The target is a phosphoadenosine phosphosulphate reductase domain-containing protein.

Target sequence: MTSSPSSLRRKQGIPDPAAWLQARATARELWPDDRLDALVDRTAAEITRTIRGKRTALAWSGGKDSLALQLVAAQAGITEAVLAISELEYPAFLQWVTDYMPDGLTVVSTGQDLDWLAAHPEMLFPQGRYGTRWFTIVNHRGQERYFRDQNLDLLLLGRRHADGNYTGPKGSMIYTNSRGITRYSPLAAWPHEAVFALLERHQVVLPPCYDWPRGYQVGTGAWPARQWTTSVDHGFDEVWQIDPEVIRQAAPTLPQAADWLARTGRA

Starting nanobody, numbered sequentially along the chain: EVQLVESGGGLVQPGRSLTLSCAASGFTSGFLYSGWYRQAPGKQRELVAAIFGRTISYADSVKGRFTISRDNAKNSIYLQMNSLRPEDTALYYCAALGDGVTRLYWGQGTQVTVSS

In silico complex, binder last:
Amino acid sequence: MTSSPSSLRRKQGIPDPAAWLQARATARELWPDDRLDALVDRTAAEITRTIRGKRTALAWSGGKDSLALQLVAAQAGITEAVLAISELEYPAFLQWVTDYMPDGLTVVSTGQDLDWLAAHPEMLFPQGRYGTRWFTIVNHRGQERYFRDQNLDLLLLGRRHADGNYTGPKGSMIYTNSRGITRYSPLAAWPHEAVFALLERHQVVLPPCYDWPRGYQVGTGAWPARQWTTSVDHGFDEVWQIDPEVIRQAAPTLPQAADWLARTGRA
Amino acid sequence: EVQLVESGGGLVQPGRSLTLSCAASGFTSGFLYSGWYRQAPGKQRELVAAIFGRTISYADSVKGRFTISRDNAKNSIYLQMNSLRPEDTALYYCAALGDGVTRLYWGQGTQVTVSS
């Protein structure tokens, strides 16, 4: 039996909210404190050994995995963290960040705003080869800027195999990319339920995105980056369910938002 | 060394107005995020109003009565508070993120008391 096929699925296909809620509800039962402590202590010891003599920080997206990483990495003495954002983030997410961010958090703005989006229409609810471009231009570029500005040797990520993330070649948890950025994923082997058990034990307040449509599949991110939408209309329909004012305030600059409001009779 | 300093608080009667100001010093980039928060005794701090890029947000309890604005030339953030109510009584803080590589900075707060 594998530990990864619990009731949860990778970030592809249609979300199953009931399975996700069930996994959260049973996490503490599956990971009682002594089992969880053993996992946390082993992981923290591995972090401590790996980071020795290295300038290290963690990537803190506010997502569940980065929050779990924050707790484990604190046992290894890591307090510096980076959040990369655009200017197109949901207001509720930023409020949550200001309420719950760690003391050592640096924020990097990569600068994409409504004028930029108007000039790059392929980035509004992107499809095909553009589907992951928002991670590249915000998360990765912001992390790279921080990595270089702070002269880091190593950046920790909350990436996990059970969530479908790449952590390194041939099962490695650490790798250096072609741009010289070295990433380490110490939670790579953690199952979903261990992450939730840890977060629940520490009474961590999750960001609001997990309550939004397809929230666990989409995660944190700029509002135009809604993954797995089938059209611009589908993308705006989801954003409307989350925060209609985002669309209203975009309309003076973004023709697609103005057109959508007019065609749907919304204002 | 970035510093945010609030001013303009005070004691006012219900129905009256106040303008809060937040002056930033040592802050050399433009503002990515500017916000006003408040905390009443025994309650958690809550967002009142924010500017993020071009997007403006208000708490439901203050919509239509409060207006946030920003003067980038003076590195200042303002909160116009009209039709004040006793439940608006709180310590009011400003917070800001700069453009580029930054941290969240907080002011020390200015007290607003709405009482007859």

Every structure and outcome described here comes from computation, not from measurement.

What does T102I do in the binder's CDR3? The mutant scores far below the starting design. Thr102 rests against target Val107 and shares a backbone hydrogen bond with it, whereas the isoleucine version cannot be placed reliably on the target. A larger, nonpolar side chain may be unwelcome here, but there are no dependable contacts to show why.

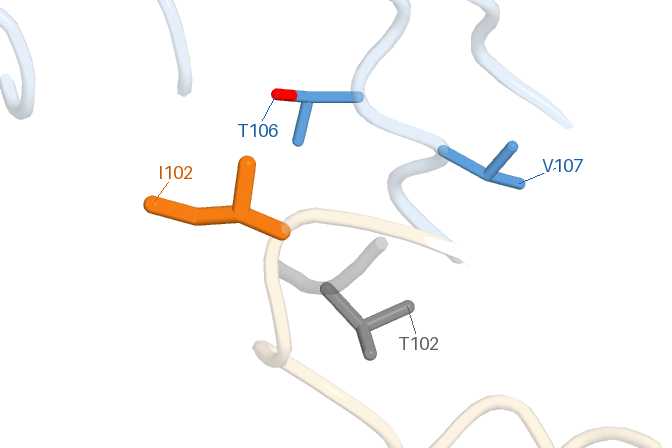
T102I beside target Thr106 and Val107, with the old side chain in gray, the new one in orange and target residues in blue. Here and below, any dashes link polar atoms that lie close in one sampled model; a bond that most other predictions lack is treated as absent in the text.

How does L104N, further along CDR3, fare? It comes out behind the start in the prediction. Leu104 lies against target Thr98 and Met101. Asparagine keeps the Met101 contact and hydrogen-bonds to the backbone of Thr98, while binder Tyr37 loses its bond to that residue. The new polar contact probably does not repay the loss of leucine's nonpolar surface.

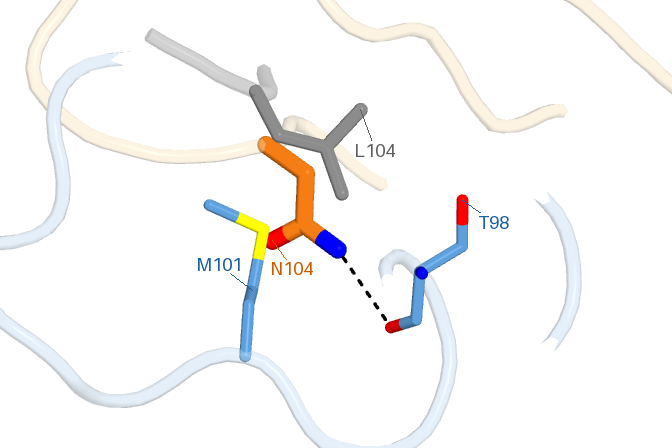
L104N with target Thr98 and Met101.

What happens when G100P puts a proline into CDR3? The swap is computed to be unfavorable. The backbone hydrogen bond to target Ser109 survives, but binder Val101 loses its packing with target Arg145, as does binder Thr102 with target Val107. The rigid ring may shift its neighbors.

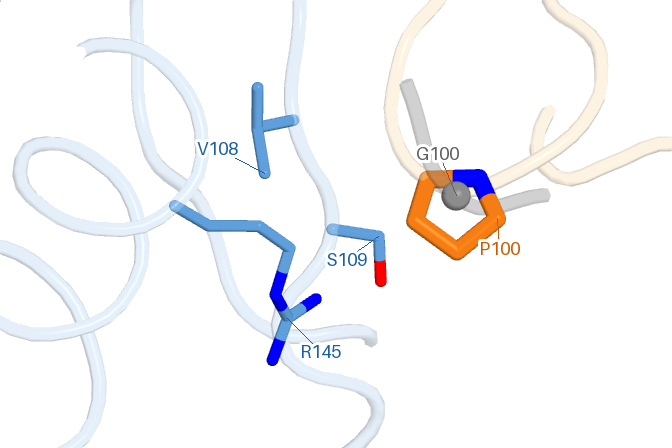
G100P with target Val108, Ser109 and Arg145.

What about a proline in CDR2, I56P? It is predicted to impair binding severely, so the start remains the best design so far. The backbone of Ile56 hydrogen-bonds to target Gln249, which Pro56 only grazes. Proline has no amide hydrogen and restricts backbone shape, and either feature could cost that bond.

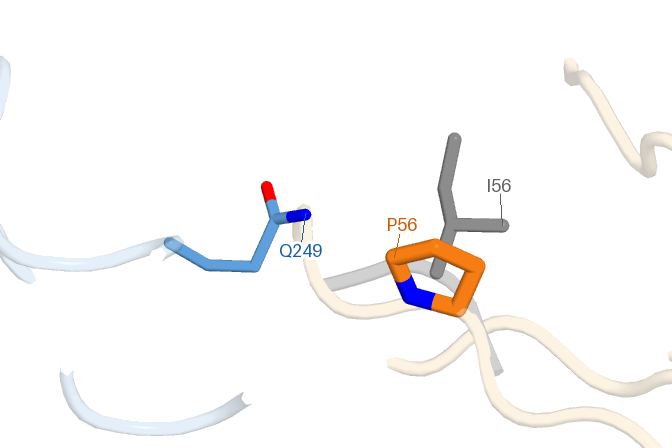
I56P with target Gln249.

Does R54K, which keeps a positive charge in CDR2, make a difference? The prediction is essentially unchanged, and Arg54 stays. Lysine preserves the salt bridge to target Asp115 but gives up packing with Leu114 and a hydrogen bond to Thr253. This suggests that the charge pair is the more important part.

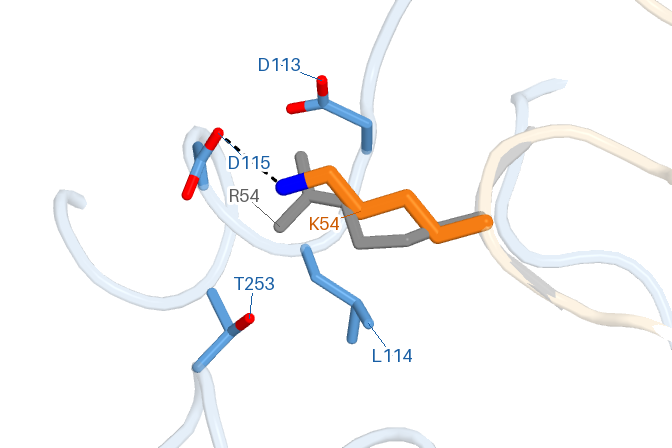
R54K with target Asp113, Leu114, Asp115 and Thr253.

Where does V101S in CDR3 leave the design? It comes out ahead in the prediction and becomes the best design so far. Val101 leans on target Val108 and Arg145, while Ser101 instead makes a backbone hydrogen bond with target Val107. Binder Asp99 gains a salt bridge to Arg145 and a bond to the backbone of target Ser109, and no longer sits near the like charge of target Glu87. Although binder Gly100 loses its own bond to Ser109, the smaller residue seems to let the loop pair its charges better.

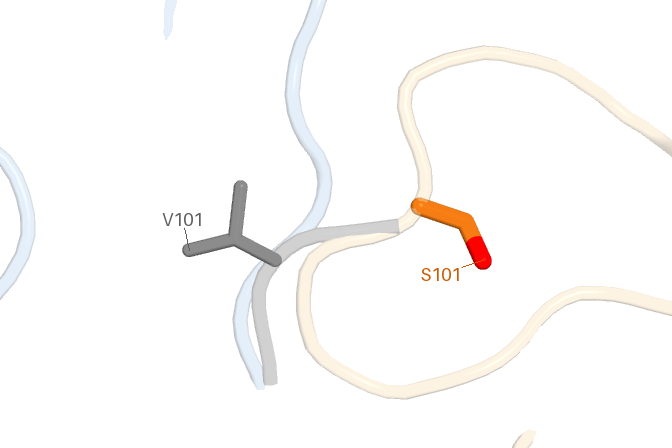
V101S, with the old binder laid onto the new pose.

With Ser101 in place, what follows from reversing a CDR3 charge through R103E? The mutant scores far below the best design so far. Arg103 and Glu103 each only brush target Met101, so direct contacts do not explain the drop. In the starting design Arg103 pairs with target Glu80, which makes repulsion one possibility.

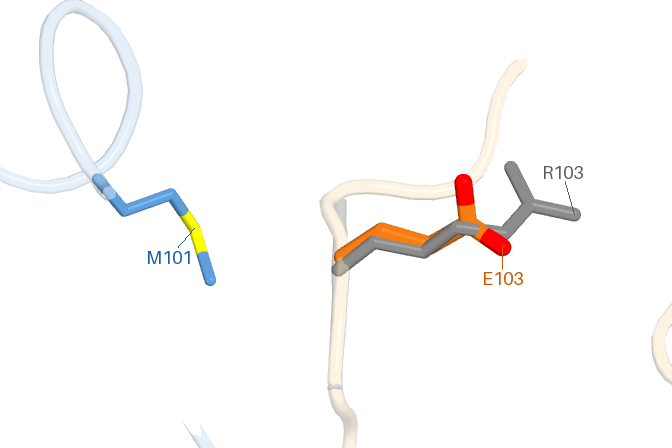
R103E with target Met101.

How does removing a hydroxyl from CDR1 with Y33F play out? It is predicted to improve binding and is carried forward with Ser101. The ring still rests on target Thr98, but the hydrogen bond to target Gln95 is gone. Meanwhile, binder Phe52 leaves target Ile85, Glu87 and Glu89 for Pro91 and Gln95. The benefit may come from this repacking against a helical part of the target.

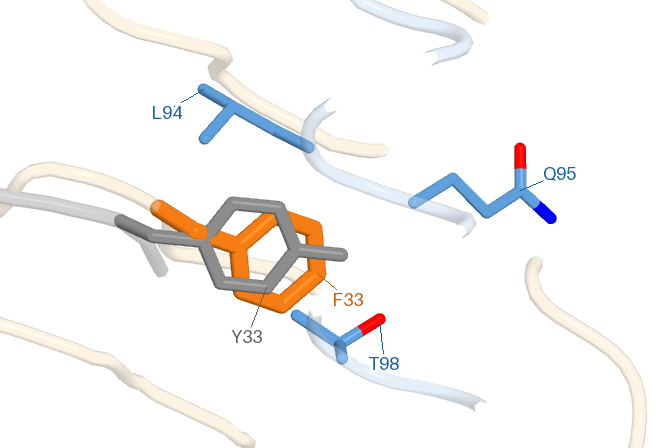
Y33F with target Leu94, Gln95 and Thr98.

What does T55F, an aromatic swap in CDR2, bring? It is computed to be favorable and joins Ser101 and Phe33 in the best design so far. Thr55 touches target Pro91 and Val246, whereas Phe55 reaches Leu114, Trp223, Val246, Gln249 and Ala250. The ring appears to fill a largely hydrophobic patch that threonine is too small to cover.

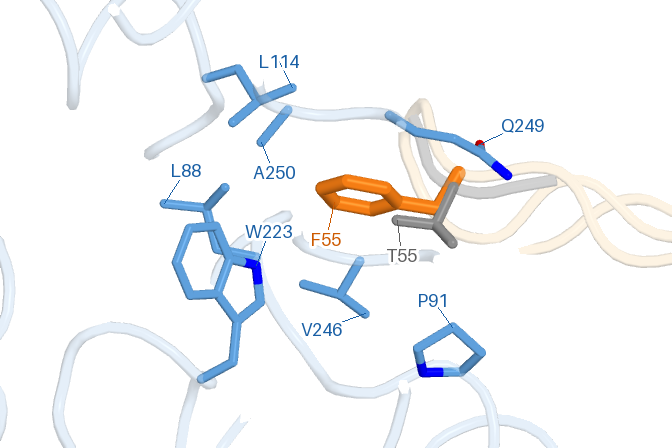
T55F with target Leu88, Pro91, Leu114, Trp223, Val246, Gln249 and Ala250.

How does CDR3 respond to the long, flexible side chain of T102M? This mutant falls behind in the prediction. Thr102 now sits against target Thr106, and methionine contacts target Gly104 instead. Binder Asp99 also loses its salt bridge to target Arg145, so the extra length may unsettle the loop.

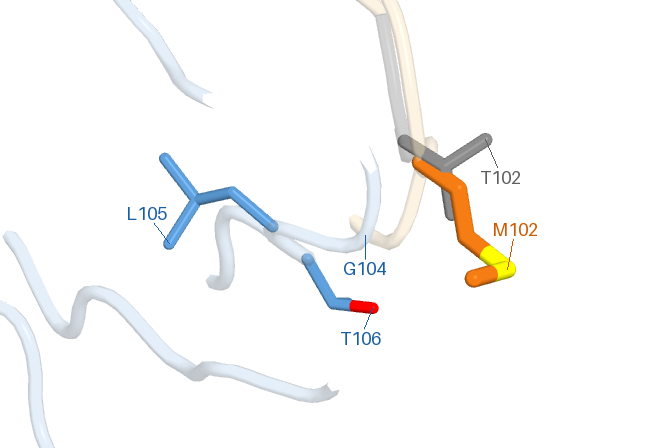
T102M with target Gly104, Leu105 and Thr106.

What if L104G removes a CDR3 side chain altogether? The swap is computed to be strongly unfavorable. Leucine's packing against target Thr98 disappears, and glycine makes only glancing contact with target Met101. Together with the asparagine result, this points to a need for nonpolar bulk here.

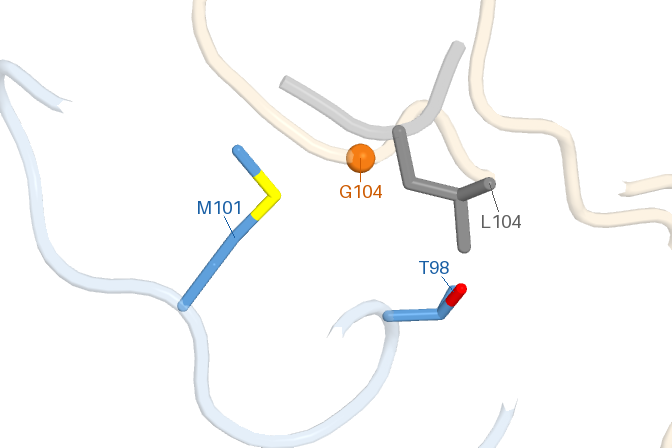
L104G with target Thr98 and Met101.

What is the effect of trading one CDR2 ring for another with F52H? The mutant scores about level with the best design so far, and Phe52 is retained. Histidine still lies against target Pro91 and Leu94, though no longer against Gln95. Either flat ring seems adequate for this surface.

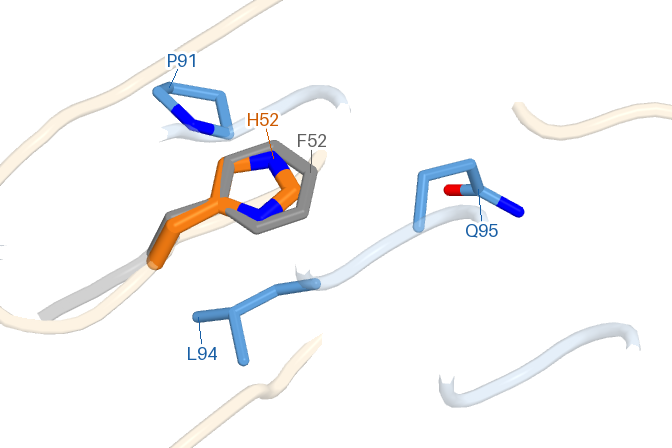
F52H with target Pro91, Leu94 and Gln95.

How much does S101G change in CDR3? The prediction hardly moves, and Ser101 stays. Glycine makes the same backbone hydrogen bond with target Val107. The earlier gain at this position therefore probably owes more to removing valine than to adding a hydroxyl.

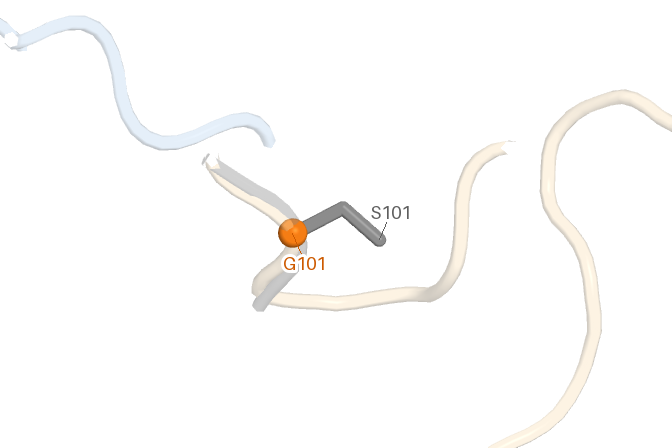
Close-up of S101G in the binder.

What comes of T102V, which replaces a hydroxyl in CDR3 with a methyl group? It is predicted to impair binding. Threonine's packing against target Thr106 gives way to faint contacts with target Met101, Leu105 and Thr106. Valine is close to threonine in size, and isoleucine and methionine also score below threonine. Polarity thus seems to matter, although no hydrogen bond from the hydroxyl to the target is seen.

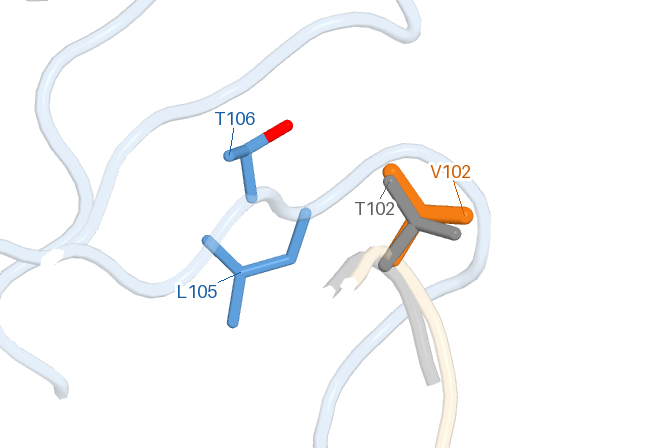
T102V with target Leu105 and Thr106.

How does D99H in CDR3 compare with the best design so far? It comes out far behind in the prediction. Binder Asp99 forms a salt bridge with target Arg145, and both touches target Ser109 and bonds to its backbone. Histidine merely skims target Glu87, Val107 and Ser109. Losing the carboxylate and its two polar links is the likely cause.

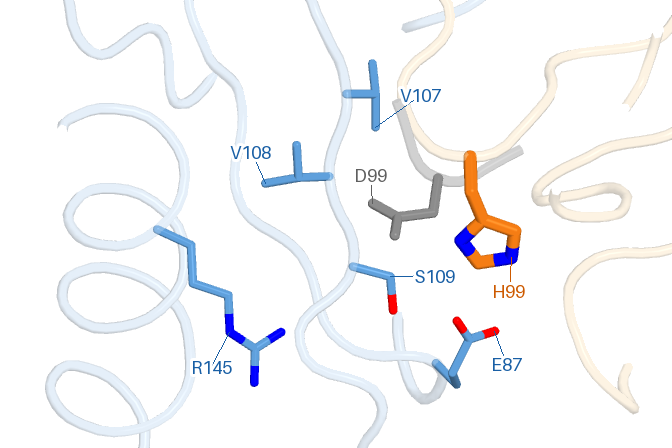
D99H with target Glu87, Val107, Val108, Ser109 and Arg145.

What does F55N do by placing a small amide in CDR2? The mutant scores far below the best design so far. Asn55 contacts only target Pro91, abandoning the patch around Leu114, Trp223 and Val246. As with threonine, a short polar side chain appears unable to do the work of the ring.

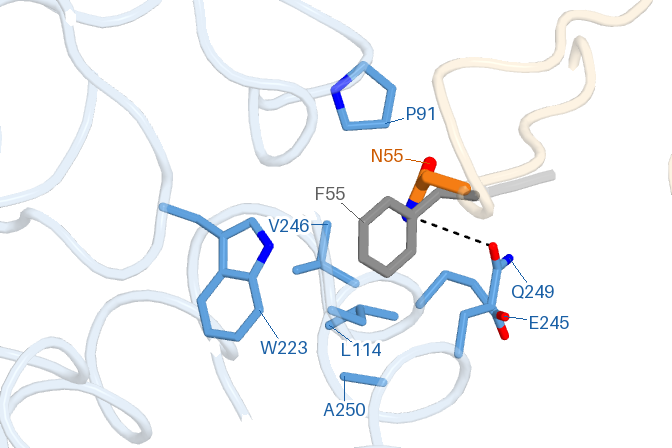
F55N with target Pro91, Leu114, Trp223, Glu245, Val246, Gln249 and Ala250.

The best design overall carries Y33F, T55F and V101S. It scores far above the start, and its interface is modelled with confidence.

Final sequence: EVQLVESGGGLVQPGRSLTLSCAASGFTSGFLFSGWYRQAPGKQRELVAAIFGRFISYADSVKGRFTISRDNAKNSIYLQMNSLRPEDTALYYCAALGDGSTRLYWGQGTQVTVSS

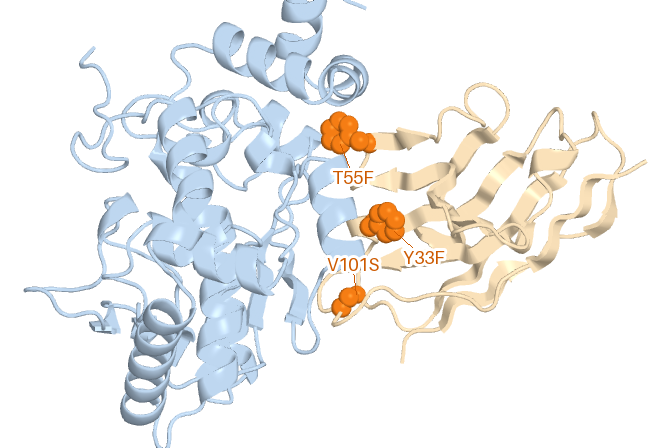
The whole final complex, with the target in pale blue, the binder in pale orange and the side chains that differ from the start as orange spheres.

Against this target, the predictions favor nonpolar side chains over the helical surfaces. Binder position 55 benefits from a large hydrophobic ring reaching target Leu114, Trp223 and Val246. Binder Phe33 and Leu104 cover target Thr98, and either phenylalanine or histidine at 52 suits target Pro91 and Leu94.

They also favor two charge pairs: arginine or lysine at binder position 54 for target Asp115, and aspartate at 99 for target Arg145. Along the target strand that holds Val107, CDR3 does best with serine or glycine at 101 making a backbone hydrogen bond, and threonine at 102 beside target Thr106. In the binder, the predictions argue against proline at 56 or 100, small polar residues at 55, histidine at 99, nonpolar replacements at 102, glutamate at 103 and any loss of hydrophobic bulk like that of asparagine or glycine at 104.